# Reading a nanobody's interface with a DUF3253 protein

The surface this nanobody covers consists of a helix, the loop after it, a short strand with nearby loops, and the C-terminal tail. It belongs to a DUF3253 domain-containing protein from Pseudomonadota.

Target sequence: MMTQDSHSIPSLENDILKVLTRDATRTLSAPELAQAIAAEADWRSLLMPIRRAAVAMAQSGRLVIYRKGKPADPLDFRGVYRVGLPRLD

Starting nanobody: QVQLVESGGALVQPGGSLRLSCAASGFKISLHLIRWYRQAPGKEREWVAGILARLDFTSYEDSVEGRFTISRDDARNTVYLQMNSLKPEDTAVYYCTKAGRSPDTITGDDYWGQGTQVTVSS

Computed backbone of the complex, before any changes:
């Protein structure tokens, strides 16, 4: 168990927000998020759940998915991506 | 022009409390991520807490969670860090920061205040 709060339905989304609000960088890759949340052990198993959470969060305006430095459509993207907090707010 | 001014740092005994202030100008705190960092002598800067007002989201480093509370006053454009149950290891200069505008710029766009000294000593 990575945190006591992982019992809640949006716990992965909160973990992602915590990492994004903490990190000194403005965007993070999916592996970087996974490693920050899982502390290296079994972080690869978080890659698919993180992608699903990132899509849901982007659809609700809580983060932005980036490809090659540009915002991407959360419903139509493939390959390597990064996420960051919306920069206008 | 973006400015951040920290205040409220003091000498306090272990177990004591302090409230730090981060007065912001040149931007609205209600629209931006504000973070608190601290740096003890001879150590690297470390993240303490963050507030993302638009999402009503606050987050804390594990060692301060439950003891520190970040909050804001939008009318005064000021973020606060309430620090309770202070320990000697909390001794540091505390900084508030605003992330820059570009997602491609790492820490180079961040704006920092001058810092405020917190000393926890008996």
């Amino acid at each position: 168990m990575m945190t006591q709060d992982s019992h809640s339905i949006p716990s992965l989304e909160n973990d992602i927000l915590k990492v994004l609000t903490r990190d000194a960088t403005r965007t993070l890759s999916a592996p970087e998020l996974a490693q920050a949340i899982a502390a290296e052990a079994d972080w690869r198993s978080l890659l698919m759940p993180i992608r699903r959470a990132a899509v849901a969060m982007a659809q609700s305006g809580r983060l932005v998915i980036y490809r090659k430095g540009k915002p991407a459509d959360p419903l139509d993207f493939r390959g390597v991506y990064r996420v960051g907090l919306p920069r206008l707010d | 022009q973006v400015q951040l001014v920290e205040s409220g740092g003091a000498l306090v005994q272990p177990g004591g409390s302090l409230r730090l202030s981060c007065a912001a100008s040149g931007f609205k705190i209600s629209l931006h991520l504000i973070r608190w960092y601290r740096q003890a002598p001879g150590k690297e800067r470390e993240w303490v807490a963050g507030i993302l007002a638009r999402l009503d989201f606050t987050s804390y480093e594990d060692s301060v969670e439950g003891r520190f509370t970040i909050s804001r006053d939008d009318a005064r454009n000021t973020v606060y860090l309430q620090m309770n149950s202070l320990k000697p290891e909390d001794t540091a200069v505390y900084y508030c920061t605003k992330a820059g505008r570009s997602p491609d710029t790492i820490t180079g766009d961040d704006y920092w205040g001058q810092g405020t000294q917190v000393t926890v000593s008996s």

All structures and outcomes here are computed predictions, and none has been confirmed by experiment. Numbering runs sequentially along each chain, without an antibody scheme, and residues are the binder's unless marked as the target's. Each candidate is built on and compared with the running best, initially the starting nanobody.

## Candidate 1

How does F57V/G100E/R101Q fare?

It ranks far lower, with no reliable binding pose. In CDR2, F57 lay against target L17, K18 and T21, while G100 and R101 only grazed target R26. Valine may cover the helix too sparsely, though either CDR3 mutation could also be responsible.

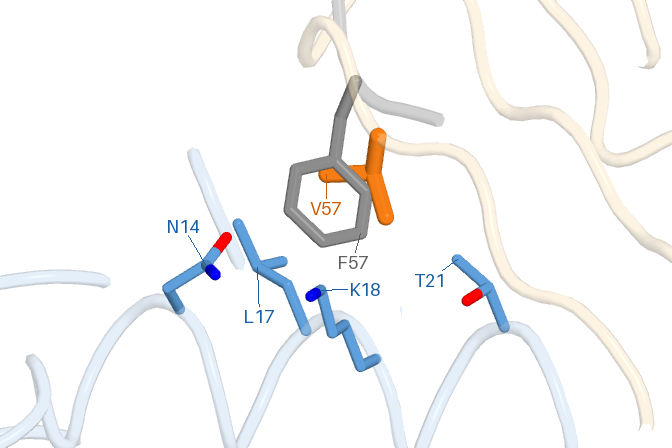
F57V beside target L17, K18 and T21, with the old side chain gray, the new one orange and target residues blue. The close-ups each come from a single predicted structure, whose polar contacts are dashed; only those that persist from model to model count as bonds in the text.

## Candidate 2

What follows from L33H/L52Y/D104T?

Predicted affinity decreases. H33 leaves target T21 for target L85 and P86, Y52 hydrogen-bonds to the target T21 backbone, and T104 meets target Y66 and G69. Framework Y37 and Y60 lose their hydrogen bonds to the helix, which may outweigh these gains.

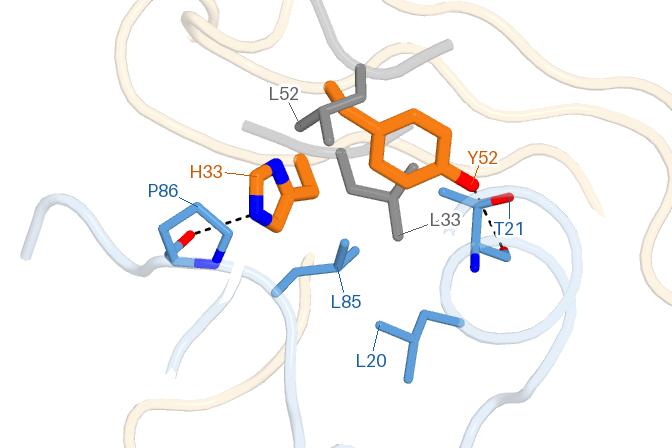
L33H/L52Y near target T21, L85 and P86.

## Candidate 3

Where does L31T/R54K/I106P rank?

It ranks about level and is not kept. The pose shifts, K54 lacks arginine's hydrogen bond to the target G61 backbone, and light contacts at 31 and 106 dwindle. That bond appears dispensable.

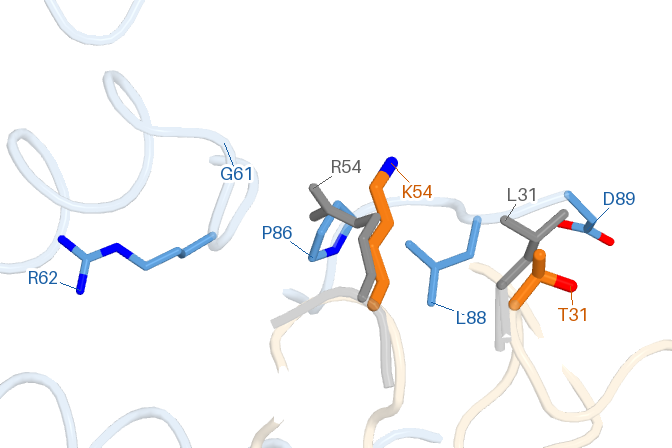
R54K/L31T near target G61, L88 and D89.

## Candidate 4

What does L52I/R54K do?

Predicted affinity hardly moves, so the running best stands. I52 keeps target L85 but loses target T21, and K54 merely brushes target L88. Both conservative swaps seem tolerated.

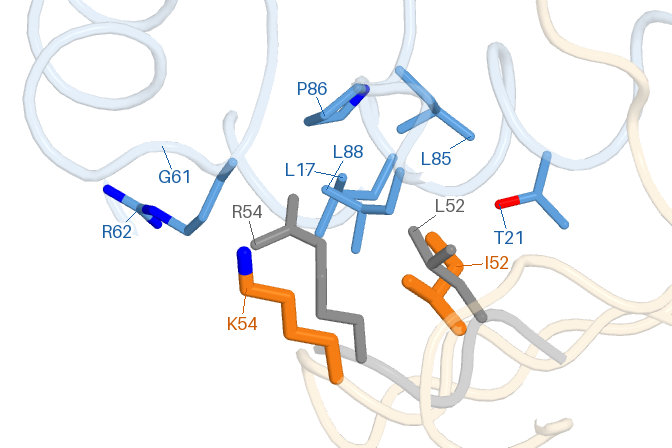
L52I/R54K with target T21, G61, L85 and L88.

## Candidate 5

How does L55F/R101A/T107V compare?

It is a far poorer predicted binder and cannot be placed with confidence. L55 had rested on target L17 and R62, while R101 and T107 made little or no contact. These contacts do not reveal which mutation is responsible.

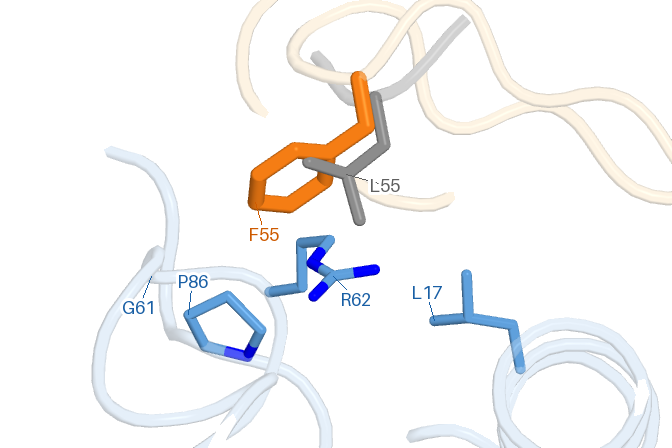
L55F beside target L17 and R62.

## Candidate 6

What happens with L31T/G100S/D109W?

It ranks higher and becomes the running best. S100 hydrogen-bonds to the target L88 backbone, W109 grazes target T25, and T31 has no steady contact. In the shifted pose, R101 settles against target T25 and R26. Better seating of CDR3 may explain the gain, but no mutation is isolated.

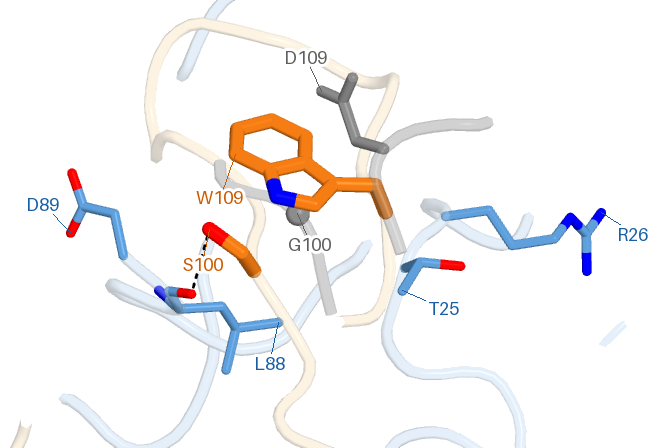
G100S/D109W near target T25, R26 and L88.

## Candidate 7

What is the effect of R35F/S100I/P103W?

Predicted affinity decreases sharply, and no dependable pose emerges. R35 and S100 had hydrogen-bonded to the target backbone at R22 and L88, which their nonpolar replacements' side chains cannot do. Tryptophan might also crowd target R87, where P103 rested.

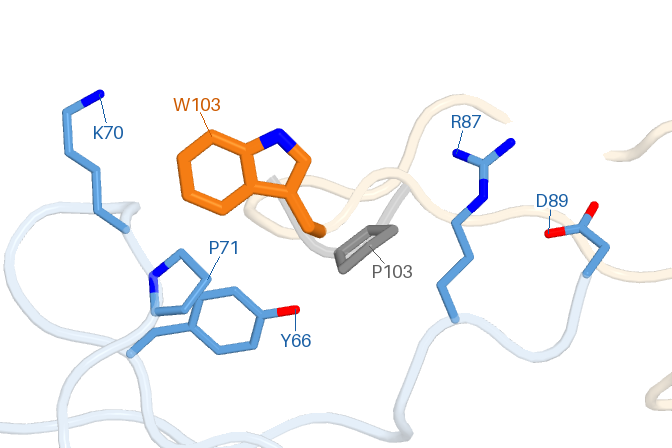
P103W near target Y66, P71 and R87.

## Candidate 8

How does R54E/G108T/D110N rank?

It ranks lower. G108's backbone hydrogen bond with target T25 gives way to simple packing, and I106 loses target T27, while positions 54 and 110 stay peripheral. Glycine may allow a loop shape that branched threonine resists, although the charge changes could contribute.

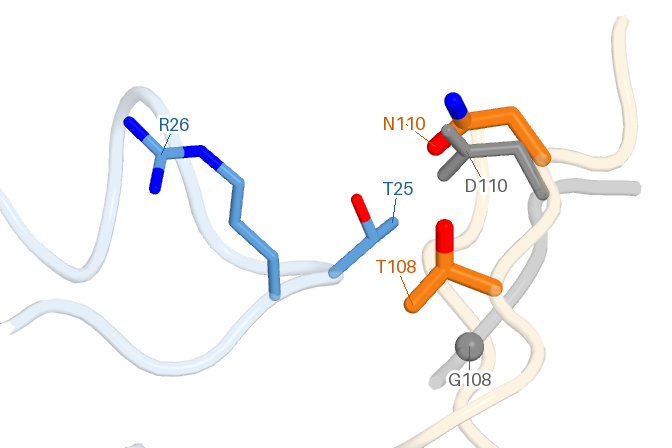
G108T/D110N beside target T25 and R26.

## Candidate 9

What comes of H32S/L52I?

This is a better predicted binder, and both mutations carry forward. S32 gives up histidine's hydrogen bond to the target D89 backbone, and I52 stays on target L85. Nearby, L33 gains target A24 and W47 gains target T21, suggesting a closer fit around the helix end. L52I brought no gain in candidate 4, so it cannot simply take the credit.

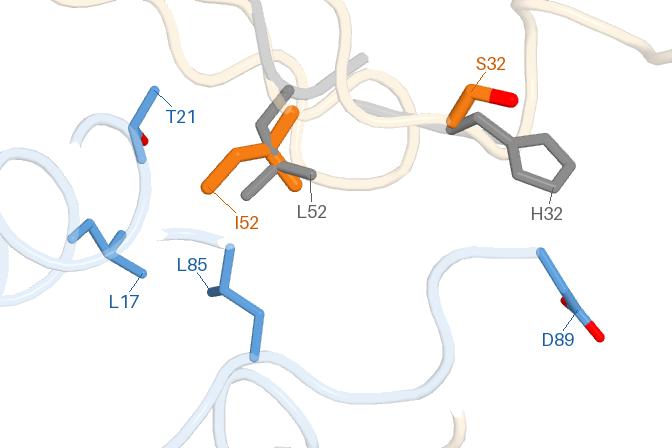
L52I/H32S with target T21, L85 and D89.

## Candidate 10

Where does P103K/I106P/W109Y land?

It ranks about the same and is set aside. K103 hydrogen-bonds to target Y66 through its backbone, P106 preserves the backbone bond with target T27, and Y109 still only skims target T25. Reliance on backbone contacts may explain the tolerance.

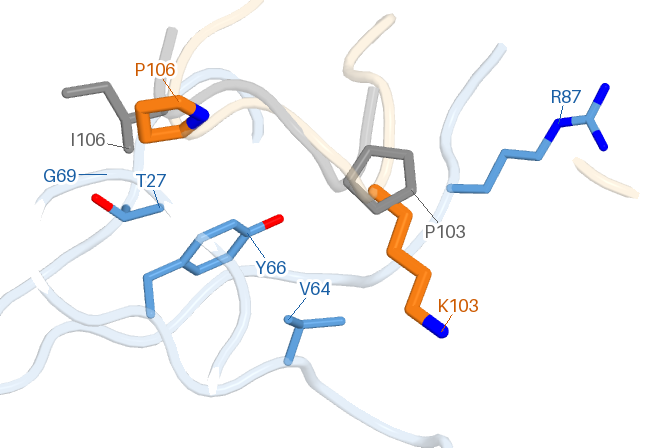
I106P/P103K near target T27, Y66 and G69.

## Candidate 11

How does D104S/I106V/T107D fare?

Predicted affinity is essentially unchanged, as is the running best. V106 loses the backbone bond with target T27 but lies against that residue and target Y66. Positions 104 and 107 hardly meet the target, so moving a negative charge between them probably matters little.

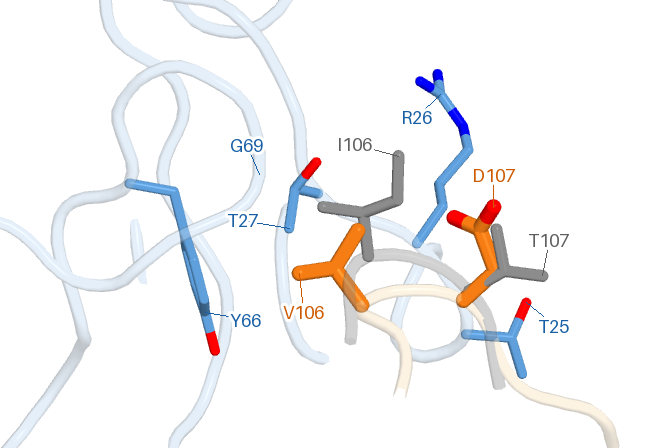
I106V/T107D beside target T25, T27 and Y66.

## Candidate 12

What results from R54K/P103K/I106P?

It roughly ties and is not adopted. Both lysines make little or no contact, while P106 keeps the bond with target T27 and leans on target Y66. New hydrogen bonds from S100 and R101 to the target backbone bring no evident net benefit.

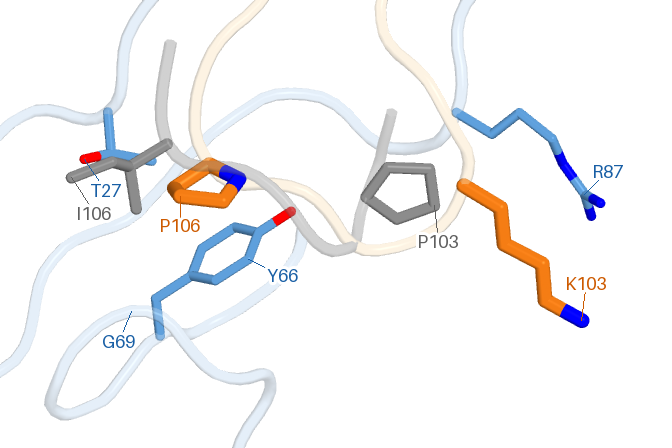
I106P/P103K with target T27, Y66 and R87.

## Candidate 13

How does P103R/T107I compare?

It is a comparable predicted binder, leaving the running best in place. R103 reaches target V64 and P71 and bonds to target Y66 through its backbone, while I107 grazes target T25. The broader contact does not translate into a higher rank.

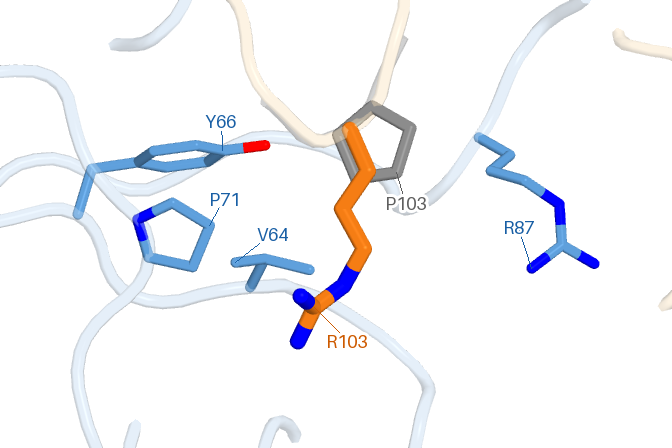
P103R near target V64, Y66 and P71.

## Candidate 14

What does R54F/K98R/R101Y do?

It ranks far lower, and its placement is uncertain. R54 was peripheral, but K98 had hydrogen-bonded to the target D89 backbone, and R101 had bridged target T25, R26, Y66, L85 and L88. Tyrosine plausibly cannot reproduce arginine's flexible reach and multiple hydrogen bonds, though the other mutations may share the blame.

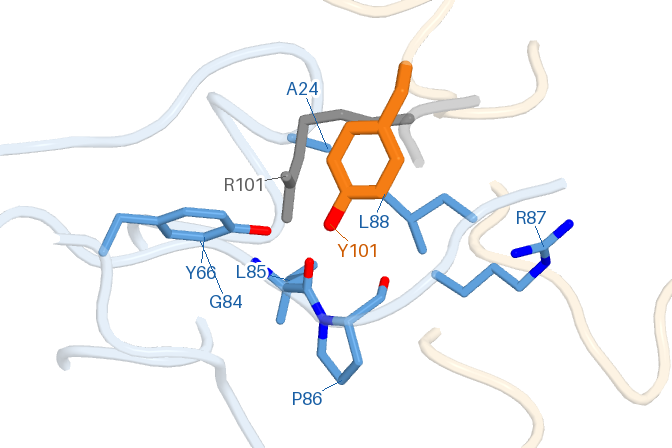
R101Y laid onto the earlier pose, near target Y66, L85 and L88.

## Candidate 15

What happens with L55F/P103R/I106P?

Predicted affinity increases, making this the running best. F55 retains target L17 and R62 and adds target P86 and L88. R103 brushes target R87, and P106 rests on target T27 and Y66. Both CDR3 mutations appeared in level-ranking candidates, so the larger ring spanning helix and tail is the likeliest contributor. Candidate 5 also carried L55F, so any benefit depends on context.

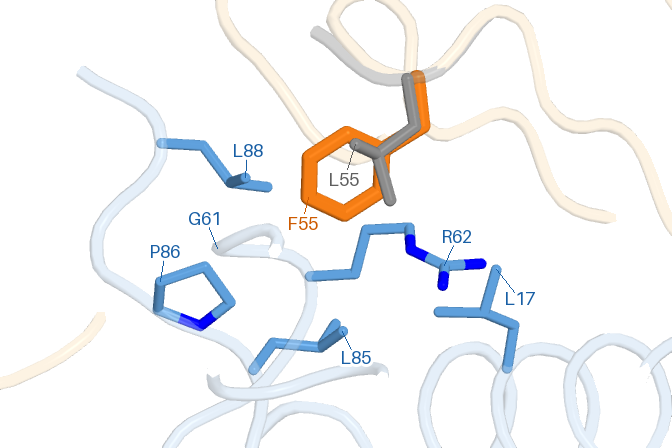
L55F among target L17, R62, P86 and L88.

## Candidate 16

Where does R54K/R103K/T107I rank?

It ranks about even and is not carried forward. K54 touches target L88 without arginine's hydrogen bond, K103 lies against target R87, and I107 stays marginal. These positions again seem permissive.

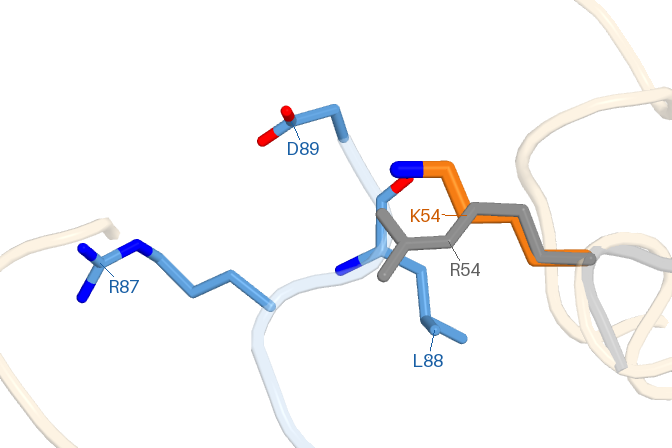
R54K beside target R87, L88 and D89.

## Candidate 17

What follows from R101Y/R103K?

The result is a poorer predicted binder. Y101 lies against target R87 and L88 but lacks R101's hydrogen bonds to target Y66 and R87, and L33 loses target T21. Position 103 stays peripheral, and R103K was tolerated in candidate 16, which points to R101Y.

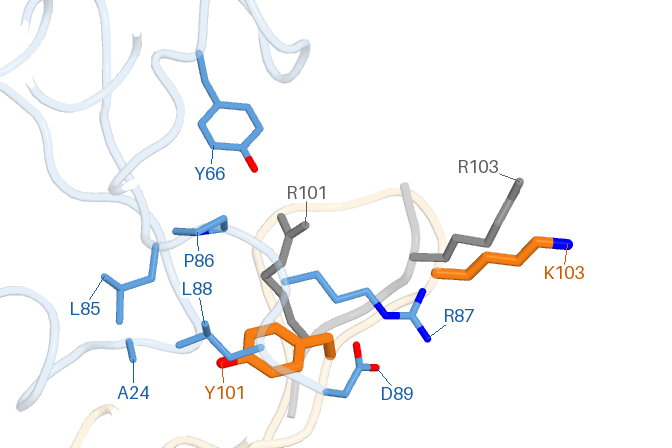
R101Y/R103K near target Y66, R87 and L88.

## Candidate 18

How does T31A/G50Y/P106L fare?

Predicted affinity decreases steeply, with no trustworthy pose. G50 sat just within reach of target T21, where a tyrosine ring may not fit. T31 was marginal, and position 106, against target T27 and Y66, has accepted other aliphatic residues, making G50Y the main suspect.

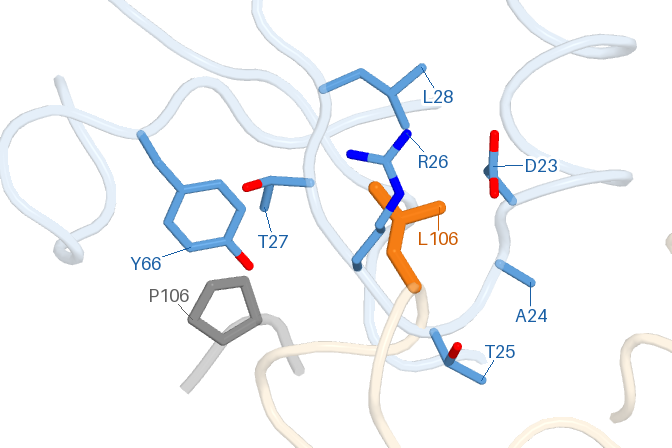
P106L laid onto the earlier pose, near target T27 and Y66.

## Candidate 19

What is the effect of F55V/F57T/R101T?

It ranks far lower and has no well-defined pose. The two rings had covered target N14, L17, K18, R62, P86 and L88, while R101 bonded to target Y66. Three shorter side chains probably leave too much of this surface uncovered.

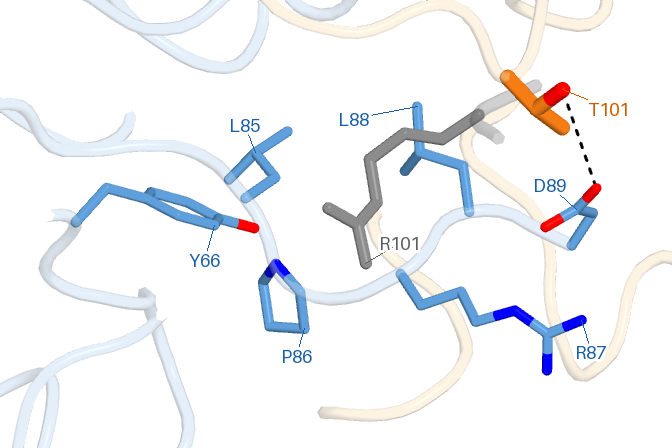
R101T near target Y66, L85 and R87.

## What this target wants

Candidate 15 is the best overall and a far better predicted binder than the start. It carries L31T/H32S/L52I/L55F/G100S/P103R/I106P/D109W.

Final sequence: QVQLVESGGALVQPGGSLRLSCAASGFKISTSLIRWYRQAPGKEREWVAGIIARFDFTSYEDSVEGRFTISRDDARNTVYLQMNSLKPEDTAVYYCTKASRSRDTPTGWDYWGQGTQVTVSS

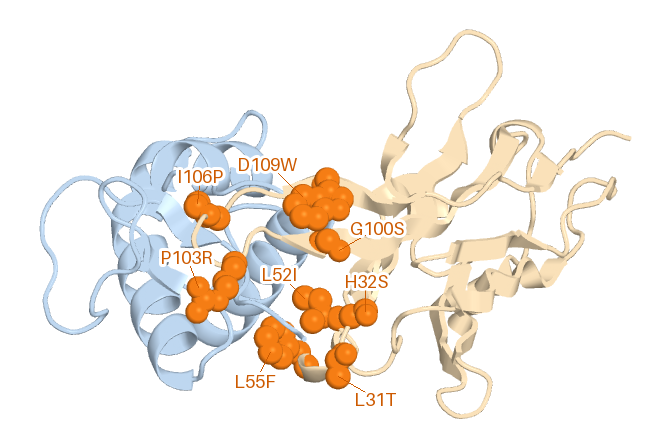
The final complex, with the target pale blue, the binder pale orange and side chains that differ from the start as orange spheres.

The predictions favor a hydrophobic CDR2 spanning helix and tail: isoleucine at 52 against target L85 and L88, and phenylalanines at 55 and 57 around target L17. L33 and W47 add packing near target T21, R35 and Y37 donate hydrogen bonds to the helix backbone, and acidic D62 pairs with target K18, although these framework residues were never varied.

In CDR3, they favor arginine at 101 for hydrogen bonding to target Y66, a compact nonpolar residue at 106 against target T27, and probably serine at 100 and glycine at 108. Positions 103 and 107 accept varied side chains, and 54 accepts lysine or arginine.

The predictions argue against replacing R101, shrinking the CDR2 rings, removing the polar side chains at 35 and 100, or adding bulk at 50 and 108. Because every candidate combines mutations, each of these preferences remains an inference.